Researcher: A phenylalanine on a loop, beside strands rich in lysine and arginine, marks this site on RelE from Nitrosopumilaceae. The binder is a nanobody, and both chains are numbered sequentially.

Target: MKWTAIWSPRAQIELDKLPPEDIKRILKKTDDVEENPFLYLERLINSPFFKFRVGYYRIIVDVVNDKLMLHLLKVKKRSRVYD

Starting nanobody: QVQLVESGGGLVQAGGSLRLSCAASGNIHDIISMGWYRQTPGSQRELVATILLVGDFAAGNTNYVDSVKGRFTISGDNAKNTVYLQMSSLKPEDTAVYYCNLIEDDDYGDDLDNYWGQGTQVTVSS

Here is the predicted structure of the unmutated complex.
Amino acid sequence: MKWTAIWSPRAQIELDKLPPEDIKRILKKTDDVEENPFLYLERLINSPFFKFRVGYYRIIVDVVNDKLMLHLLKVKKRSRVYD
Amino acid sequence: QVQLVESGGGLVQAGGSLRLSCAASGNIHDIISMGWYRQTPGSQRELVATILLVGDFAAGNTNYVDSVKGRFTISGDNAKNTVYLQMSSLKPEDTAVYYCNLIEDDDYGDDLDNYWGQGTQVTVSS
Repeated sequence: MKWTAIWSPRAQIELDKLPPEDIKRILKKTDDVEENPFLYLERLINSPFFKFRVGYYRIIVDVVNDKLMLHLLKVKKRSRVYD
Repeated sequence: QVQLVESGGGLVQAGGSLRLSCAASGNIHDIISMGWYRQTPGSQRELVATILLVGDFAAGNTNYVDSVKGRFTISGDNAKNTVYLQMSSLKPEDTAVYYCNLIEDDDYGDDLDNYWGQGTQVTVSS
């Protein structure tokens, strides 16, 4: 089955602010998720939404099963990453 | 935290209409979705309708359970943090307590925050 990931306008803005290397890694992972979403998507607790991980980033996803679409709603970085 | 207040429930004859409203207040950060669920005694809460408030996706902006498609319409007002459910062609089977739901991202942790209202009774007489 072929799934299509679509970035919301807001999520695209968030993505574009990231370091170029992180953007590249997120986009590459998004391609993998499109090929086989069930390998990477984790359901968020007490919600109909999913996420997938790329390093310290989480991408929030709304899965539209009847259209084989993945709506990428938000790019989230852990706010408590300490280095 | 976030408070949800439902209104617009009541008693209506079959074939009638009702409009539910849910206003969110309190310390709201970044709303992802709002929606309506319903529950009858002895059953789990059932999704009725949801609306995404994060983005503008034409194909994925609203979602409905099959039994209400064509009869119920969810809409939202982002400026008022309010969601509405217009219910038409009501059937006795629509009798339930209707709960407002809000899902938000507060930028902490790995999960989203999920809030529920107290519920409003909808009763459809035959």

Modeller: That is the target's Phe49. Every structure and outcome here is computed, not measured.

Researcher: What about the binder edits Asp105Ile/Tyr108Arg, in CDR3? Asp105 forms salt bridges with the target's Lys74 and Lys76, while Tyr108 grazes Lys76 and Ser79.

Modeller: Predicted affinity is lower, and no reliable pose emerges. Removing an acid and adding a base probably suits this positive surface poorly. The starting design stays the parent, our running best.

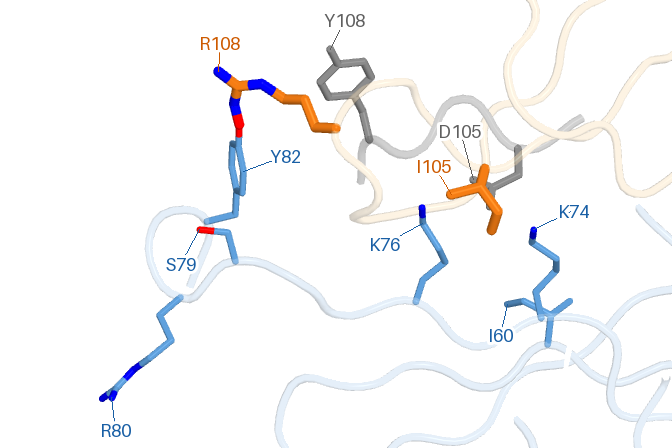
Asp105Ile/Tyr108Arg near the target's Lys74, Lys76 and Ser79, with old side chains gray, new ones orange and target residues blue. Only one of the repeated predictions is pictured each time, with dashes for its possible hydrogen bonds; the discussion ignores those that don't recur across predictions.

Researcher: And Leu53Met, in CDR2? Leu53 makes no lasting target contact.

Modeller: It scores above the parent and replaces it. Met53 only brushes Arg10, but binder Ile31 gains a backbone hydrogen bond to that arginine and Val54 packs against Ser8. The benefit may come from the loops settling differently.

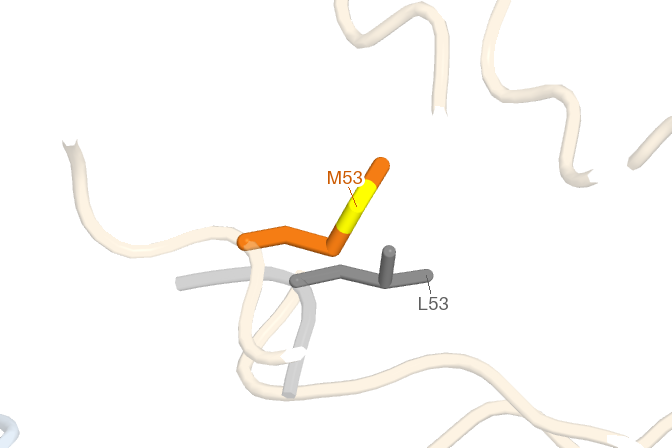
Leu53Met, with no target residue near enough to draw.

Researcher: Phe57Leu/Tyr108Glu? Phe57 lies against Ile6, Trp7, Ser8, His71 and Leu73; Tyr108 now skims Tyr82.

Modeller: The pair is predicted to strengthen binding and is carried forward. Leu57 keeps only Ser8 and His71, Glu108 grazes Lys76, and binder Asp110 gains a salt bridge to Lys51. Extra negative charge plausibly helps, though neither edit is isolated.

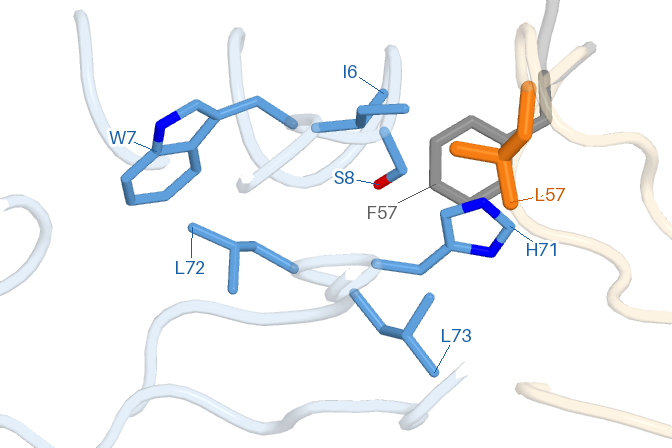
Phe57Leu beside the target's Ile6, Trp7, Ser8, His71 and Leu73.

Researcher: Val54Glu? Val54 touches Ser8 and Leu73, and its backbone hydrogen-bonds to that of Arg10.

Modeller: This ranks lower. Glu54 forms a salt bridge with Arg10 and a hydrogen bond to Ser8, but loses Leu73 and the backbone bond. The charge pair apparently cannot repay that close fit.

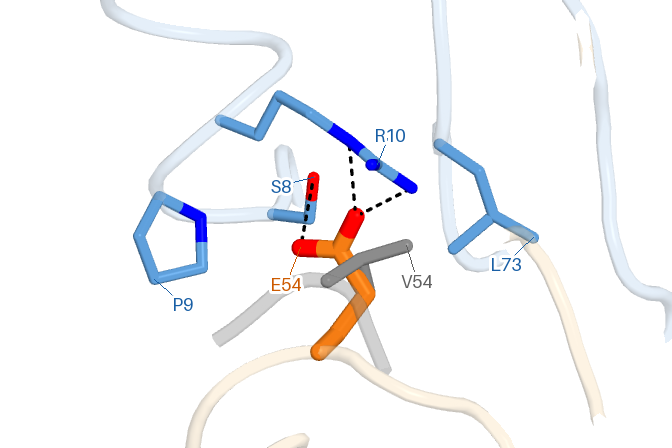
Val54Glu among the target's Ser8, Pro9, Arg10 and Leu73.

Researcher: Leu57Gly/Leu112His? Leu57 rests on Ser8 and His71, and Leu112, in CDR3, on Leu44, Phe49 and Ile60.

Modeller: It is a far poorer predicted binder, without a dependable pose. Two hydrophobic contacts are disturbed at once, and either could be responsible.

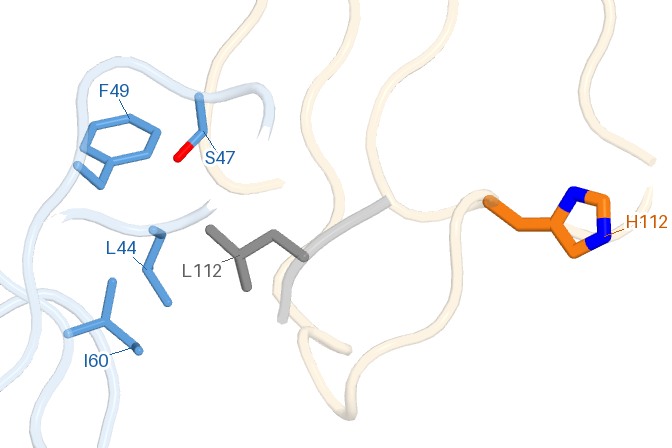
Leu112His, overlaid on the parent's pose, near the target's Leu44, Phe49 and Ile60.

Researcher: Asp110Asn/Leu112Pro changes that same leucine, plus the acid pairing with Lys51 and Arg58.

Modeller: Predicted affinity is lower. Asn110 makes a backbone hydrogen bond to Lys76 but neither salt bridge, and Pro112 keeps Leu44 and Ile60 without Phe49. The lost charge is a plausible cause, though proline may contribute.

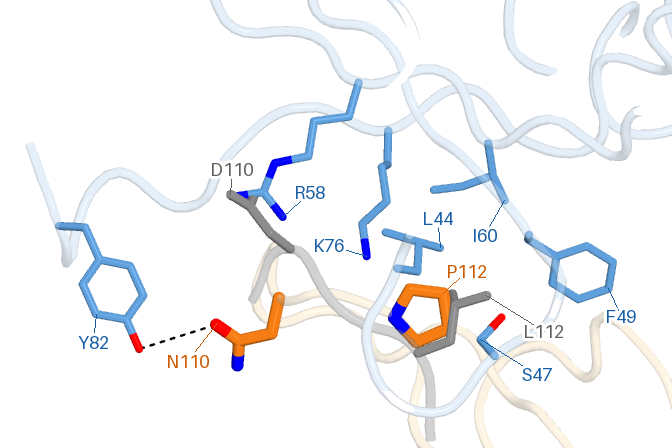
Asp110Asn/Leu112Pro near the target's Leu44, Phe49, Arg58, Ile60 and Lys76.

Researcher: What does Leu112Phe alone do on that Leu44, Phe49 and Ile60 patch?

Modeller: It scores far below the parent. Phe112 reaches Leu44 and Ile60 but not Phe49, and Asp110 loses Lys51. The ring is probably too bulky and displaces the loop.

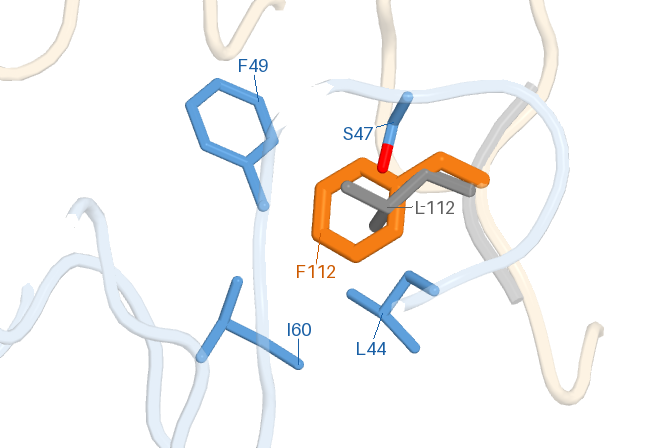
Leu112Phe by the target's Leu44, Ser47, Phe49 and Ile60.

Researcher: And Leu52Phe? This CDR2 leucine sits against Phe49 and Leu73.

Modeller: The edit is predicted to weaken binding. Phe52 keeps both contacts and reaches Asp62, while binder Ser33 comes away from Phe49. That suggests crowding.

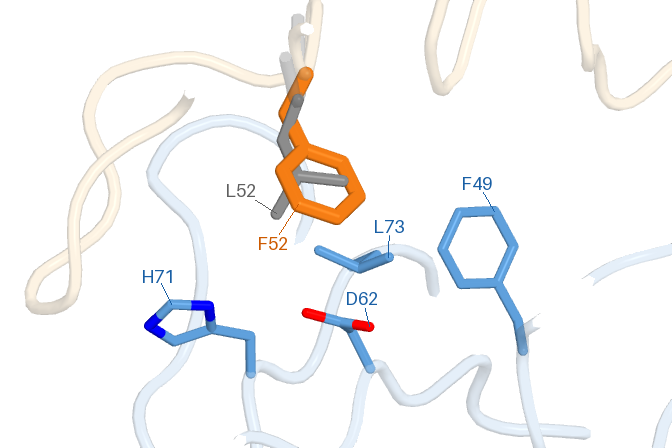
Leu52Phe near the target's Phe49, Asp62, His71 and Leu73.

Researcher: Leu52Tyr/Gly55Asn changes that leucine again, along with a glycine that skims Pro9.

Modeller: It ranks far lower. Tyr52 hydrogen-bonds to Asp62 and packs on His71 and Leu73, but both it and Ser33 leave Phe49. Asn55 brushes Arg10 and Ile13, and Val54 loses its backbone bond. Either edit might be shifting CDR2.

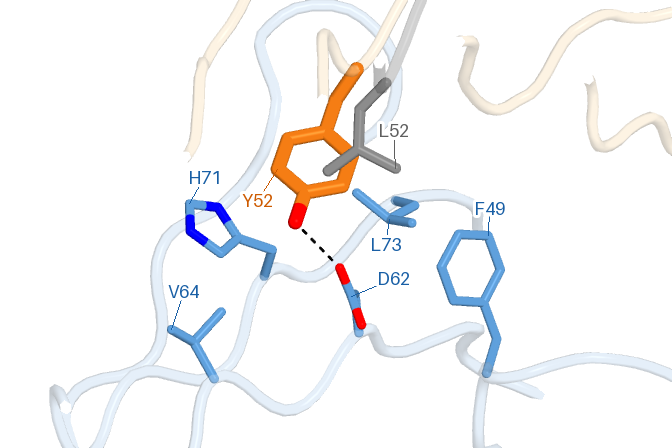
Leu52Tyr near the target's Phe49, Asp62, His71 and Leu73.

Researcher: Asp111Pro? This CDR3 residue lightly touches Leu44, Ile45 and Lys76.

Modeller: Predicted affinity is essentially unchanged, so the parent stays. Pro111 packs on Ile45, while nearby salt bridges and hydrogen bonds reshuffle. The acid seems dispensable here.

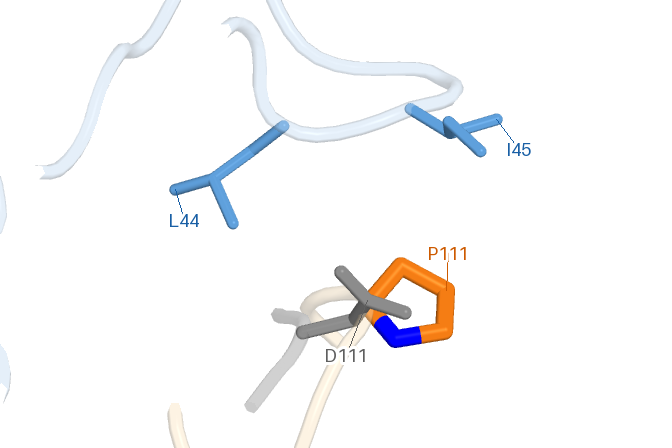
Asp111Pro beside the target's Leu44 and Ile45.

Researcher: Leu52Val/Leu112Phe alters two leucines that both contact Phe49.

Modeller: It scores far below the parent, with no trustworthy pose. Leu112Phe alone does comparable harm, so this says little about Val52.

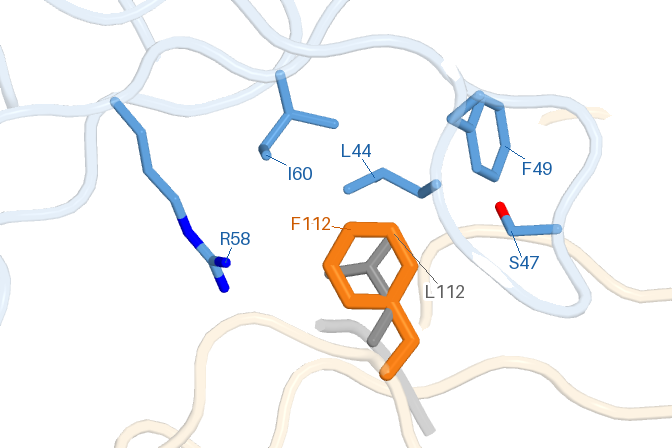
Leu112Phe near the target's Leu44, Phe49, Arg58 and Ile60.

Researcher: Asp30Glu/Asp56Gly? Asp30, in CDR1, pairs with Arg10 and Lys74 near the like-charged Glu14. Asp56 grazes Pro9.

Modeller: Predicted affinity is much lower. Both new residues keep those contacts, which therefore don't explain it. Val54 loses Ser8 and its backbone bond to Arg10, perhaps because glycine loosens CDR2.

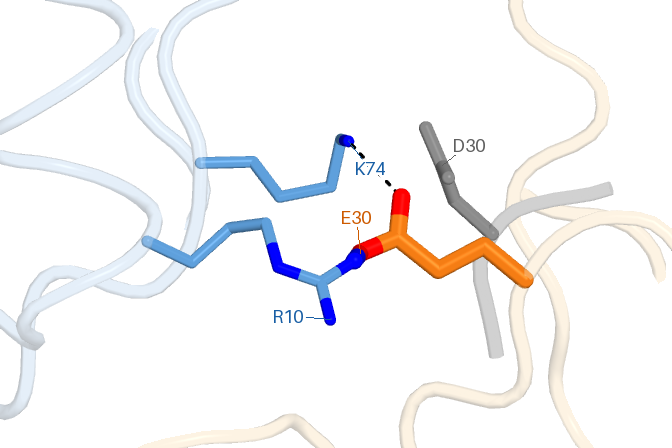
Asp30Glu beside the target's Arg10 and Lys74.

Researcher: Glu104Phe/Asp107Gly, in CDR3? Glu104 has no stable target contact, and Asp107 forms a salt bridge with Lys74.

Modeller: This is a better predicted binder and becomes the parent. Neither new residue holds the target, but CDR2 gains backbone hydrogen bonds from Met53 to Arg10 and Ala59 to His71, and Val54 packs on Arg10. The effect looks indirect, and I cannot credit either edit alone.

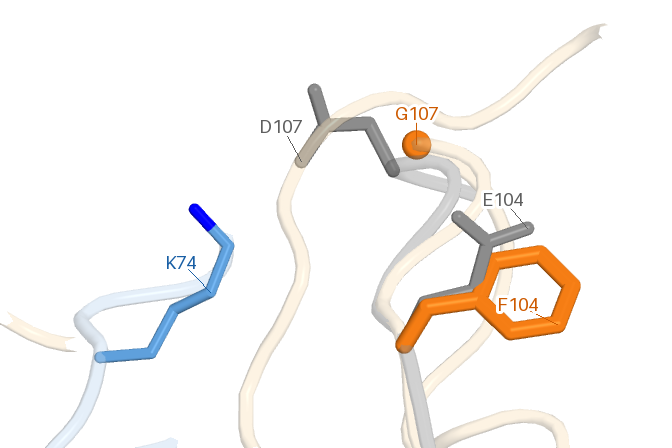
Glu104Phe/Asp107Gly with the target's Lys74.

Researcher: Asp111Tyr? In this parent, Asp111 packs against Leu44 and Ile45 and hydrogen-bonds to Ile45 and Lys76.

Modeller: It ranks lower. Tyr111 merely grazes Lys76, and binder Ile103 and Asn114 lose packing on Ser47 and Asn46. Since proline is tolerated earlier, bulk is a likelier cause than lost charge.

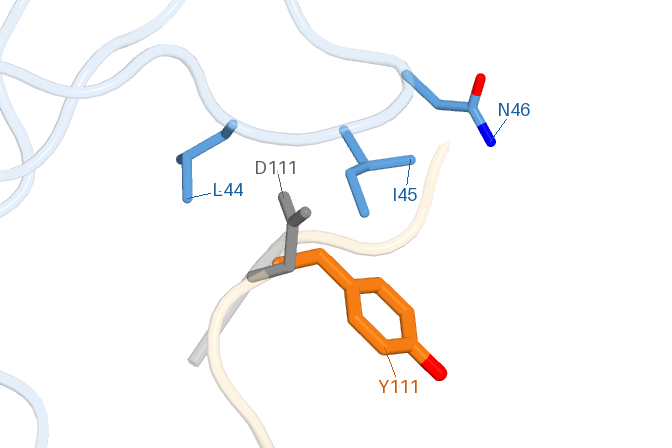
Asp111Tyr near the target's Leu44, Ile45 and Asn46.

Researcher: Gly55Ala/Gly109Asn? Gly55 skims Pro9, and the Gly109 backbone hydrogen-bonds to Lys76.

Modeller: The pair is predicted to weaken binding greatly. Ala55 packs on Pro9 and Asn109 keeps the Lys76 bond, but Met53 and Val54 lose their backbone bonds to Arg10. A side chain at 55 may distort the turn, though Asn109 could share the blame.

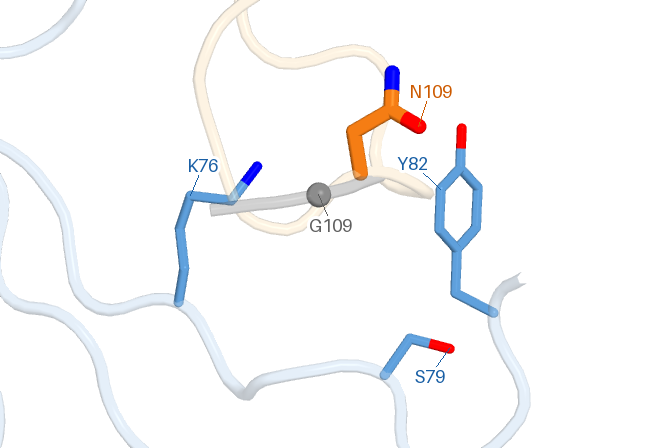
Gly109Asn near the target's Lys76, Ser79 and Tyr82.

Researcher: Leu112Val? Leu112 currently contacts Leu44 and Phe49.

Modeller: It scores about level with the parent, which stays. Val112 exchanges Phe49 for Ile60. Losing Phe49 here is thus tolerable, which supports size as the trouble with phenylalanine.

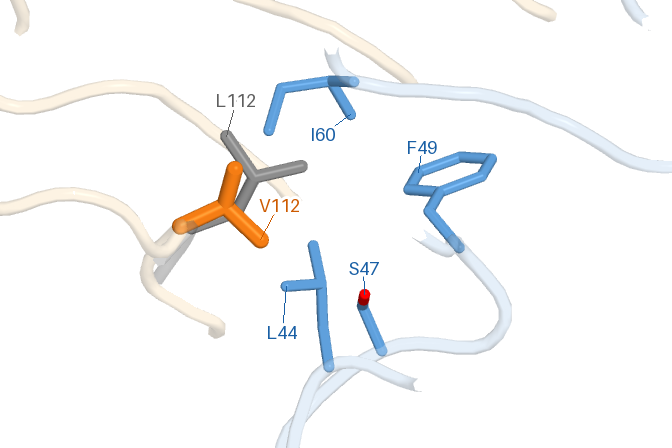
Leu112Val by the target's Leu44, Ser47, Phe49 and Ile60.

Researcher: Gly55Ala/Ala59Met? Gly55 brushes Pro9, and the Ala59 backbone bonds to His71.

Modeller: This is a poorer predicted binder. Met59 keeps that bond and packs on Ser8 and His71, while Ala55 has no lasting contact. CDR1 loses contacts with Arg10, Lys74 and Phe49. Every Gly55 replacement ranks lower, though always alongside another edit.

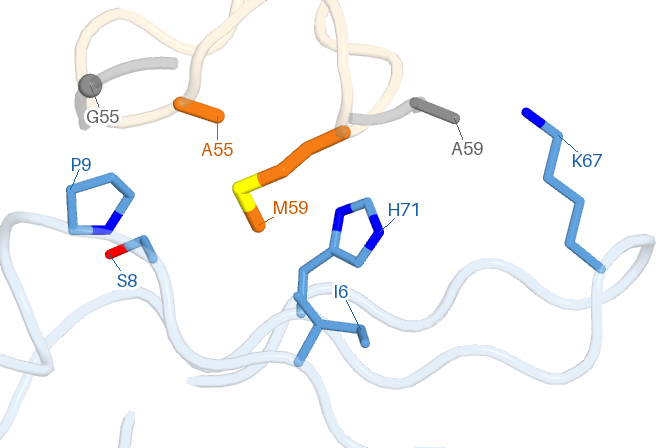
Gly55Ala/Ala59Met near the target's Ser8, Pro9 and His71.

Researcher: Which design ranks highest overall?

Modeller: The one carrying Leu53Met/Phe57Leu/Glu104Phe/Asp107Gly/Tyr108Glu. It scores far above the start, with moderate confidence in its predicted interface.

Final nanobody: QVQLVESGGGLVQAGGSLRLSCAASGNIHDIISMGWYRQTPGSQRELVATILMVGDLAAGNTNYVDSVKGRFTISGDNAKNTVYLQMSSLKPEDTAVYYCNLIFDDGEGDDLDNYWGQGTQVTVSS

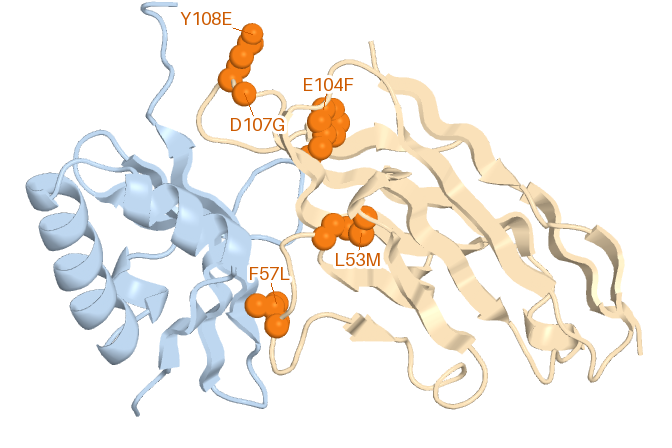
The final complex, with the target pale blue, the binder pale orange and the changed side chains as orange spheres.

Researcher: So what does this target want from a binder?

Modeller: The predictions favor modest aliphatic side chains on its hydrophobic patches: binder Ile32 and Leu52 against Phe49 and Leu73, Ile103 against Phe49, and leucine or valine at 112 against Leu44. Val54 and Leu57 cover Ser8, with backbone hydrogen bonds nearby to Arg10 and His71.

They also favor well-placed acids, with binder Asp30 facing Lys74, Asp105 facing Lys74 and Lys76, and Asp110 facing Lys51 and Arg58. Not every salt bridge pays, as Glu54 and the expendable Asp107 suggest.

They disfavor aromatic rings at binder positions 52, 111 and 112, and probably any replacement of Gly55. Above all, every variant that loses the backbone bond between Val54 and the target's Arg10 ranks lower, so that fit looks worth preserving.